# Nanobody design against the lactose phosphotransferase system repressor

Target, from Bacillota: MIPYERQKKIIRILADKDLVKIDELQTQLPNISISTLRRDLKSLEANGKIEYLVGGAIKASMTTSELPMSQKTMLHDEQKKLIAVRAANEVTDYESIYIDSGSTSALLINCLLDRDITIYTTNTAVLNIAGDINATIIVLGGRYNSRISSLSGTLTENNLSGLYFDRAFLGVNGIDDERGVTTPDIAEATKKRLIKSNAKQTYLLCDSSKFHKISAVRAFDLNDVVLISDKNDTAISKLVPILLPDIKRRDS

Starting nanobody, numbered sequentially: QVQLVETGGGLVQAGGSLRLSCVASGGTSSIGSMGWFRQAPGKERDFVAGIFWRNGYIYYQDSVKGRFTISRDNAKNTVYLQMNSLKPEDTAVYYCKASIRPSSPYGYGYDVWGRGTLVTVSS

Predicted starting complex, target first:
Amino acid sequence: MIPYERQKKIIRILADKDLVKIDELQTQLPNISISTLRRDLKSLEANGKIEYLVGGAIKASMTTSELPMSQKTMLHDEQKKLIAVRAANEVTDYESIYIDSGSTSALLINCLLDRDITIYTTNTAVLNIAGDINATIIVLGGRYNSRISSLSGTLTENNLSGLYFDRAFLGVNGIDDERGVTTPDIAEATKKRLIKSNAKQTYLLCDSSKFHKISAVRAFDLNDVVLISDKNDTAISKLVPILLPDIKRRDS
Amino acid sequence: QVQLVETGGGLVQAGGSLRLSCVASGGTSSIGSMGWFRQAPGKERDFVAGIFWRNGYIYYQDSVKGRFTISRDNAKNTVYLQMNSLKPEDTAVYYCKASIRPSSPYGYGYDVWGRGTLVTVSS
Repeated sequence: MIPYERQKKIIRILADKDLVKIDELQTQLPNISISTLRRDLKSLEANGKIEYLVGGAIKASMTTSELPMSQKTMLHDEQKKLIAVRAANEVTDYESIYIDSGSTSALLINCLLDRDITIYTTNTAVLNIAGDINATIIVLGGRYNSRISSLSGTLTENNLSGLYFDRAFLGVNGIDDERGVTTPDIAEATKKRLIKSNAKQTYLLCDSSKFHKISAVRAFDLNDVVLISDKNDTAISKLVPILLPDIKRRDS
Repeated sequence: QVQLVETGGGLVQAGGSLRLSCVASGGTSSIGSMGWFRQAPGKERDFVAGIFWRNGYIYYQDSVKGRFTISRDNAKNTVYLQMNSLKPEDTAVYYCKASIRPSSPYGYGYDVWGRGTLVTVSS
């Protein structure tokens, strides 16, 4: 079981219960050593997915109090899949496109592997793709950030200066009607800004948990972009188009 | 500076049609996109339809898909909104918007808004 699948199973277990101790969590994951489990939990805490409590209890981080954690976790995973599918529908064969780092972006890449397109990306999750694919994937090198599986920095920026895209799909850490698109890292902000400048059409892959969040660095304003999200938002929709998934297609 | 002038609003019966026009003037070479937003009485402004200038891609609010058609005339720097099968809930002030792209990656874009044109759909 790869770390992603193992950590997702941990989140599902936590979503079914209010609090879980490490011993109980381990009984539901019997082929995982305690040291591996602690490492996974430390990674999940660092990513804001869980909270450690006094006494060694663990809970999933909540975004709202009226939904059970299992429903919120499943909704966010399912909504990311729906966003990725909706974004894939925007792509035309024989295009050159950029796809950003992030989990929704990784799902989008996986939706497009059989297409006759060129995908430029800084998302290192693509390095795990195996088997026959039709799309051409070009990974733009740079400084590797293992926390977010991303490449950025001066080498990436130099390569970007000569590349132009029919469409770009950018991840979002925070989006706000006054402050635009924000991210915690200046190298990621610079990368997003350069890509937007070189793209004919820019899309933001933005699940609703990012609405009205502000990070340290502004990448760009809500200007000349289309948002792809699981949910409408009145403050944002008065400024830019929001494309929503087709809920009828979530089972196909 | 880019300026936007809307025309074509008015009173129409439910089921009827109107065509709105928005003419852009001034430094129009920097336009990245143009579109229509509307504000119904007592509500916030909301997106209706848009067109991205460089690739011609068109977007609609779900509630107007199939009834409204956005189009452009690049030679006249004009965007049209053909509104068919109008409903009383389409009553609003319709605003044209142009998004102006920055001249460099380190600059900021900005939006320009028209003054609006009133559309009233009577039942």

Nothing here was measured: all structures and outcomes are computed predictions.

## Round 1

Q: Binder Y110 in CDR3 grazes the target's N223, and D111 hydrogen-bonds to it. Are Y to T at position 110 and D to I at position 111 favourable for binding?

A: No, they are predicted to be unfavourable, so the starting design remains the baseline. T110 still grazes N223, while I111 only packs against it. Losing the hydrogen bond may outweigh new contacts from binder S99 and Y108.

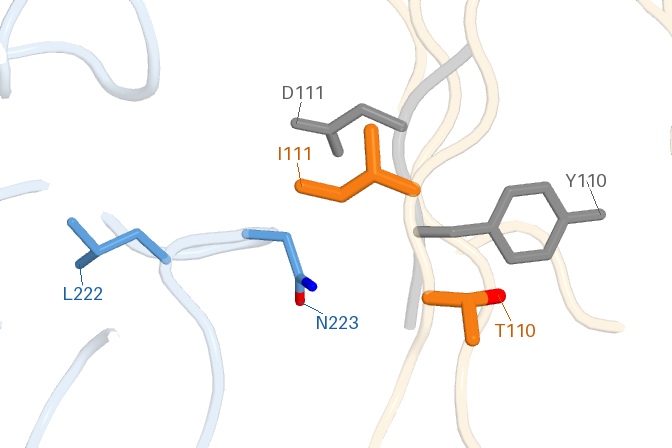
Replacements at 110 and 111 near L222 and N223, with old side chains gray, new ones orange and target residues blue. The close-ups each come from a single predicted structure, whose polar contacts are dashed; the text goes by what most predictions agree on, which may be fewer bonds.

## Round 2

Q: Binder K97 in CDR3 hydrogen-bonds to the target's L239 backbone. How does K to L at position 97 affect the favourability of binding?

A: It goes down sharply in the prediction, and the baseline stays. No reliable pose emerges, plausibly because leucine cannot donate that bond.

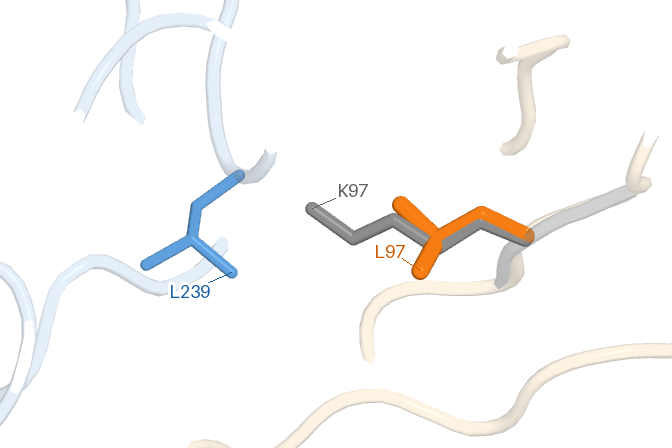
K to L at position 97, overlaid near target L239.

## Round 3

Q: Binder G32 in CDR1 brushes target D224, and F52 in CDR2 rests against Q201, D224, V225 and V226. Do G to A at position 32 and F to R at position 52 improve complementarity?

A: No, predicted binding worsens greatly, and both are dropped. The pose becomes uncertain. Arginine may suit the valines poorly, or alanine may crowd the loop.

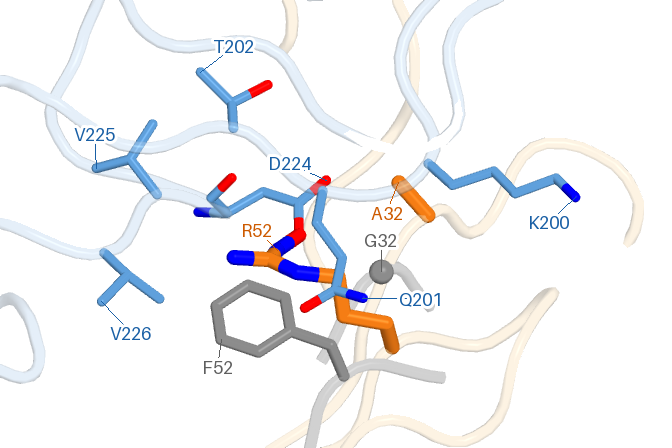
Replacements at 32 and 52 near target Q201, D224 and V226.

## Round 4

Q: Binder N55 in CDR2 skims target D166, K200 and Q201. R101 in CDR3 forms a salt bridge with target D224 and hydrogen-bonds to the S197 backbone. With N to K at position 55 and R to N at position 101, is affinity lost?

A: Yes, much predicted affinity is lost, and the baseline holds. Docking is unreliable. The missing salt bridge is a likely cause, though lysine may contribute.

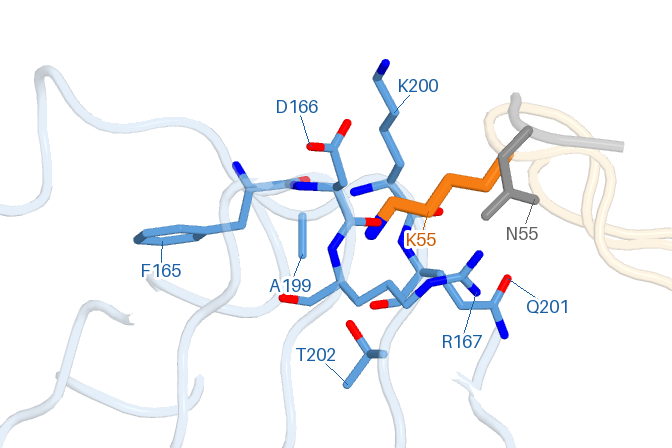
N to K at position 55, overlaid near target D166, K200 and Q201.

## Round 5

Q: Binder P105 in CDR3 lies against target L194 and S197. Does P to M at position 105 raise binding?

A: It doesn't; predicted binding falls steeply, so proline stays. The model finds no convincing placement. Flexible methionine may sacrifice loop rigidity without adding enough contact.

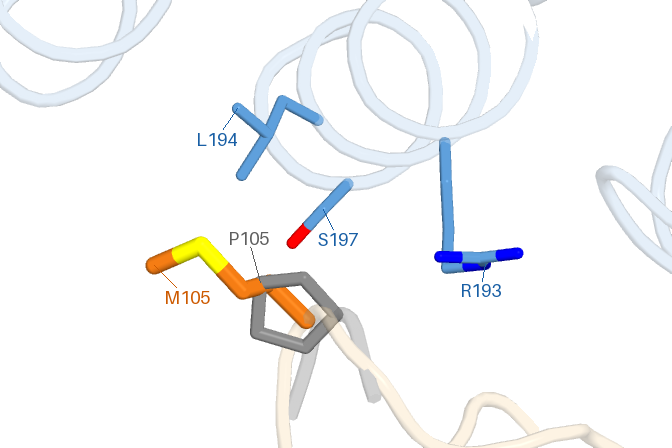
P to M at position 105 near target L194 and S197.

## Round 6

Q: Binder R101 links target D224 and the S197 backbone. Is R to I at position 101 a favourable change?

A: No, it is predicted to be very unfavourable and is discarded. No dependable pose remains, probably because isoleucine offers neither charge nor side-chain hydrogen bonds.

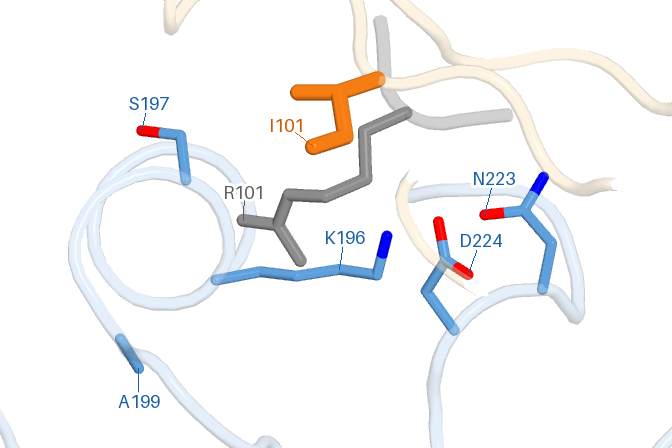
R to I at position 101 near target S197 and D224.

## Round 7

Q: With binder R101 again engaging target D224 and S197, how does R to Q at position 101 affect binding?

A: Its computed favourability drops sharply, and arginine stays. The pose is again doubtful. Glutamine can hydrogen-bond, so this site seems to need arginine's charge or reach as well.

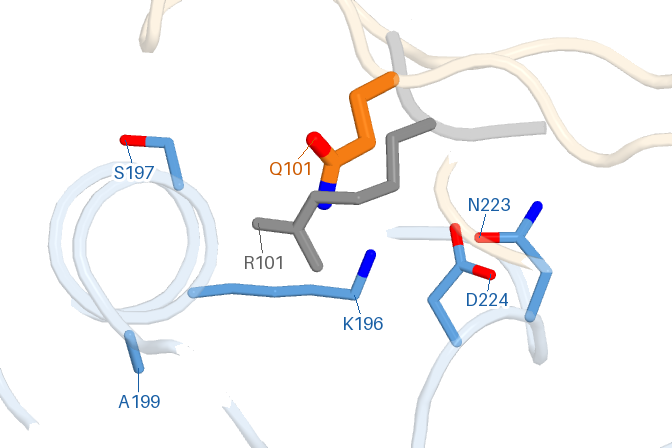
R to Q at position 101 near target S197 and D224.

## Round 8

Q: Binder S33 in CDR1 hydrogen-bonds to target D224, and Y106 in CDR3 just reaches R193. Do S to D at position 33 and Y to P at position 106 improve the fit?

A: No, modelled binding is far worse, and neither is kept. The complex is poorly defined. Aspartate could repel D224, and proline could distort CDR3; the effects cannot be separated.

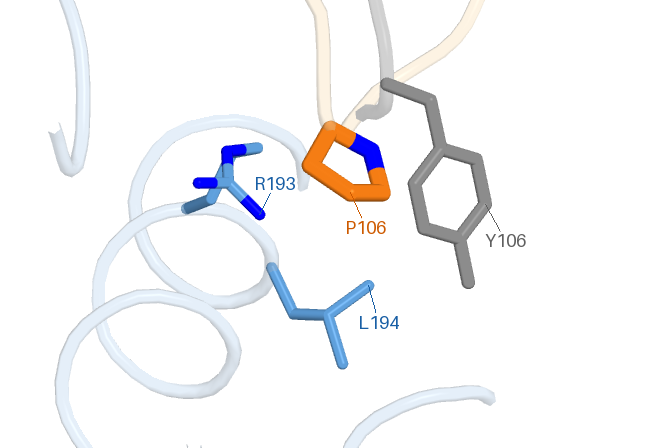
Y to P at position 106, overlaid near target R193 and L194.

## Round 9

Q: Binder R54 in CDR2 hydrogen-bonds to the target's A199 backbone. Does R to W at position 54 cost affinity?

A: Yes, a large loss is predicted, so the baseline stands. No trustworthy pose appears. A rigid, bulky ring may fit this polar loop badly.

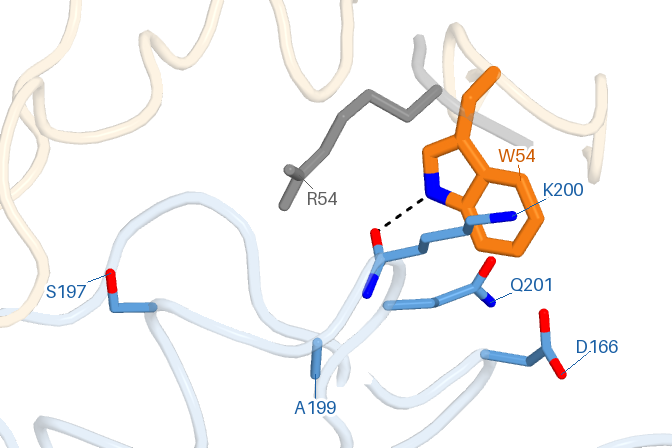
R to W at position 54 near target A199 and K200.

## Round 10

Q: In CDR3, binder K97 bonds to the target's L239 backbone, and the I100 backbone bonds to N223. Do K to R at position 97 and I to H at position 100 raise binding?

A: They don't; they lower predicted binding and are set aside. Placement is uncertain even with the positive charge preserved. Lysine's shape may matter, or histidine may be responsible.

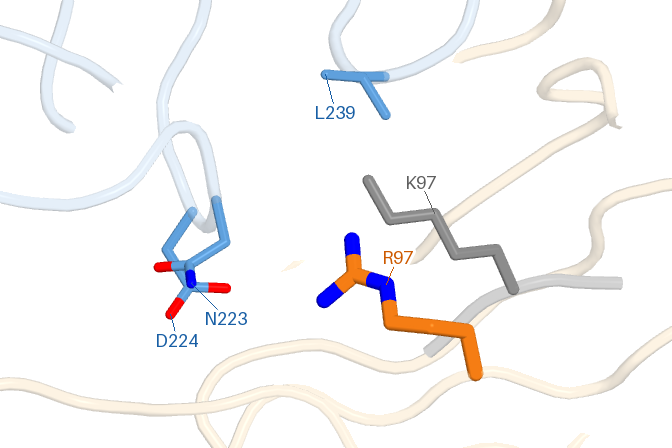
K to R at position 97 near target D224 and L239.

## Round 11

Q: Binder W53 in CDR2 has no lasting target contact, and Y106 lightly touches target R193. Are W to F at position 53 and Y to G at position 106 favourable?

A: Yes, they are predicted to be highly favourable, and both enter the baseline. F53 also lacks steady contact, but the G106 backbone hydrogen-bonds to target R193 and S197. Binder R45 gains a bond to the target's K238 backbone, while P105 loosens from L194. Glycine may let the loop settle closer, though neither replacement is tested alone.

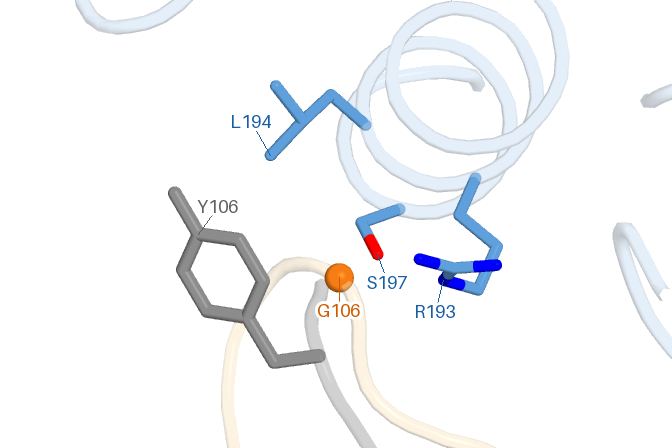
Y to G at position 106, overlaid near target R193 and S197.

## Round 12

Q: Binder P105 now only brushes target L194 and S197. How does P to Y at position 105 affect the favourability of binding?

A: It goes up in the prediction, and Y105 joins the baseline. Tyrosine packs against target S161, L194, S197 and N198 and hydrogen-bonds to the S161 backbone. Its ring and hydroxyl probably supply what methionine could not, although methionine was tried before G106 was present.

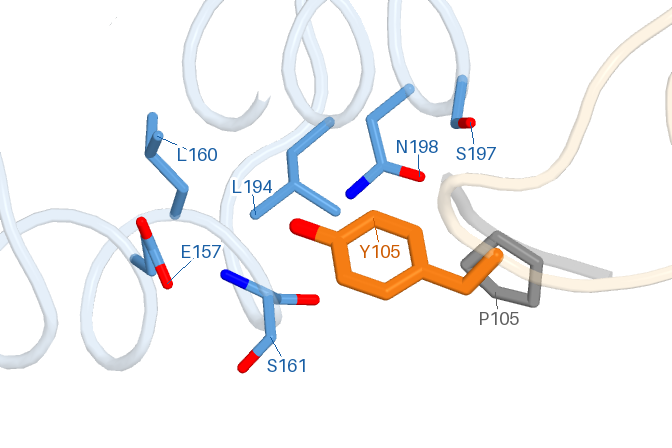
P to Y at position 105 near target S161, L194 and N198.

## Round 13

Q: Binder N55 now hydrogen-bonds to target Q201, and K97 still bonds to the L239 backbone. Do N to F at position 55 and K to T at position 97 improve complementarity?

A: No, predicted binding worsens severely, and the baseline is retained. The pose is unresolved. Both bonds are probably lost, since phenylalanine is nonpolar and threonine is short.

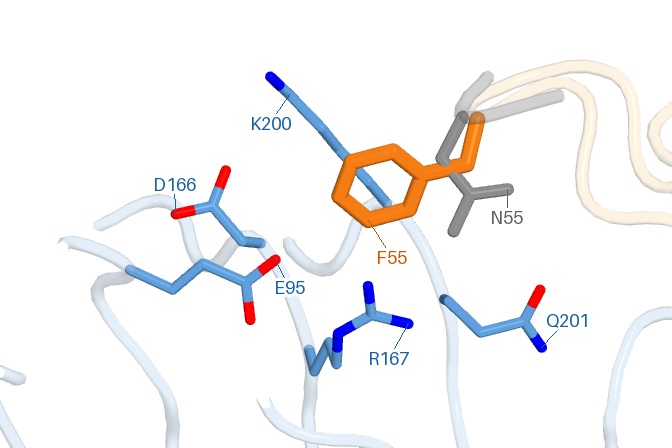
N to F at position 55 near target K200 and Q201.

## Round 14

Q: Binder Y57 in CDR2 now only grazes target E90, Q201 and Y203. Does Y to Q at position 57 lose affinity?

A: No, it gains predicted affinity and is carried forward. Q57 lightly touches target E90, R167 and Q201. These faint contacts do not explain the gain.

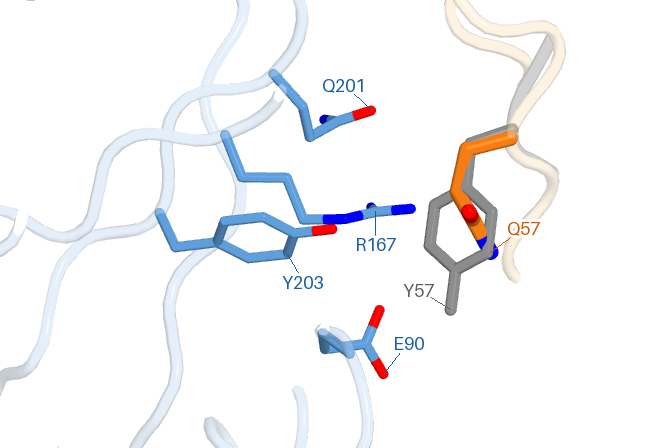
Y to Q at position 57 near target E90, R167 and Q201.

## Round 15

Q: Binder K97 retains its bond to the target's L239 backbone. On this baseline, does K to L at position 97 raise binding?

A: It doesn't; computed binding plunges, and lysine stays. Again no credible pose forms, suggesting that gains elsewhere cannot replace this bond.

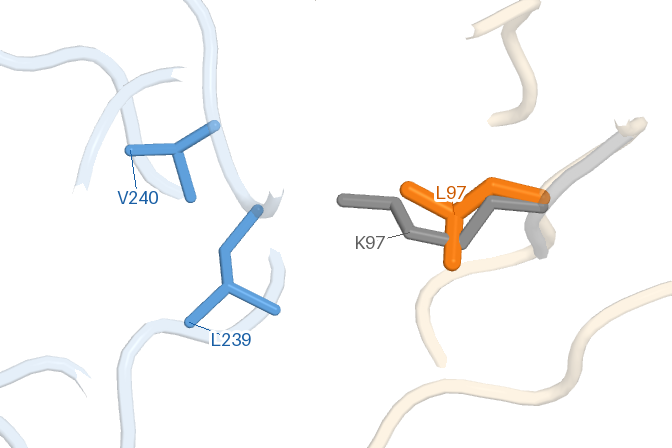
K to L at position 97, overlaid near target L239 and V240.

## Round 16

Q: Binder S99 in CDR3 sits against target D224 and hydrogen-bonds to its backbone. Is S to P at position 99 favourable?

A: No, it is predicted to be strongly unfavourable and is dropped. P99 keeps the packing but loses the bond. Binder R101 loses its bond to target S197, and Y105 stops packing against S161 while gaining a bond to N198. These wider shifts suggest that proline distorts the loop.

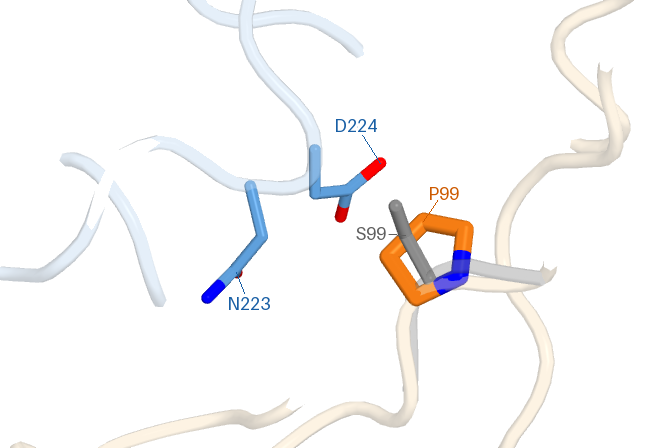
S to P at position 99 near target N223 and D224.

## Round 17

Q: Starting again from binder S99, bonded to the target's D224 backbone, how does S to N at position 99 affect binding?

A: Predicted binding is essentially unaffected, so the baseline stays. N99 packs against target N223 and D224, and binder F47 gains contact with V240. Serine's bond disappears here too, so its loss alone probably does not explain proline's effect.

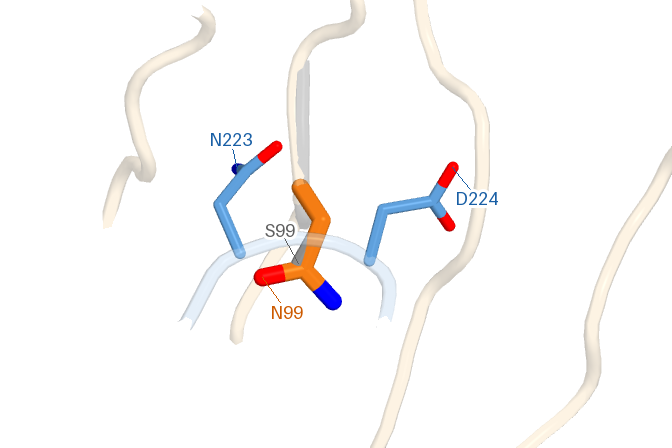
S to N at position 99 near target N223 and D224.

## What this target wants

The best design comes from round 14 and carries F53, Q57, Y105 and G106. It is predicted to bind far better than the start, with a confidently modelled interface.

Final sequence: QVQLVETGGGLVQAGGSLRLSCVASGGTSSIGSMGWFRQAPGKERDFVAGIFFRNGQIYYQDSVKGRFTISRDNAKNTVYLQMNSLKPEDTAVYYCKASIRPSSYGGYGYDVWGRGTLVTVSS

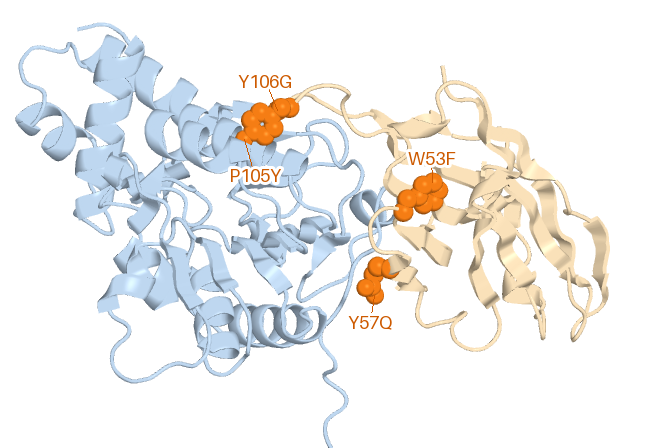
The final complex, with the target pale blue, the binder pale orange and changed side chains as orange spheres.

The predictions favor long, positively charged donors in CDR3: K97 for the target's L239 backbone, and R101 for D224 and the backbone of K196, S197 and A199. They also favor tyrosine at binder position 105, against the target's helical surface at S161 and L194, alongside glycine at 106, adopted together with F53. Glutamine is preferred to tyrosine at 57, and 99 accepts serine or asparagine.

In the final model, binder aromatics F37, F47, F52 and Y59 cover target L239, P241, V226 and L243, while S33, N55 and D111 hydrogen-bond to target D224, Q201 and N223 respectively. None of these binder residues is tested alone.

The predictions argue against replacing binder K97 or R101, against tryptophan at 54 or proline at 99, and, on the starting loop, against methionine at 105.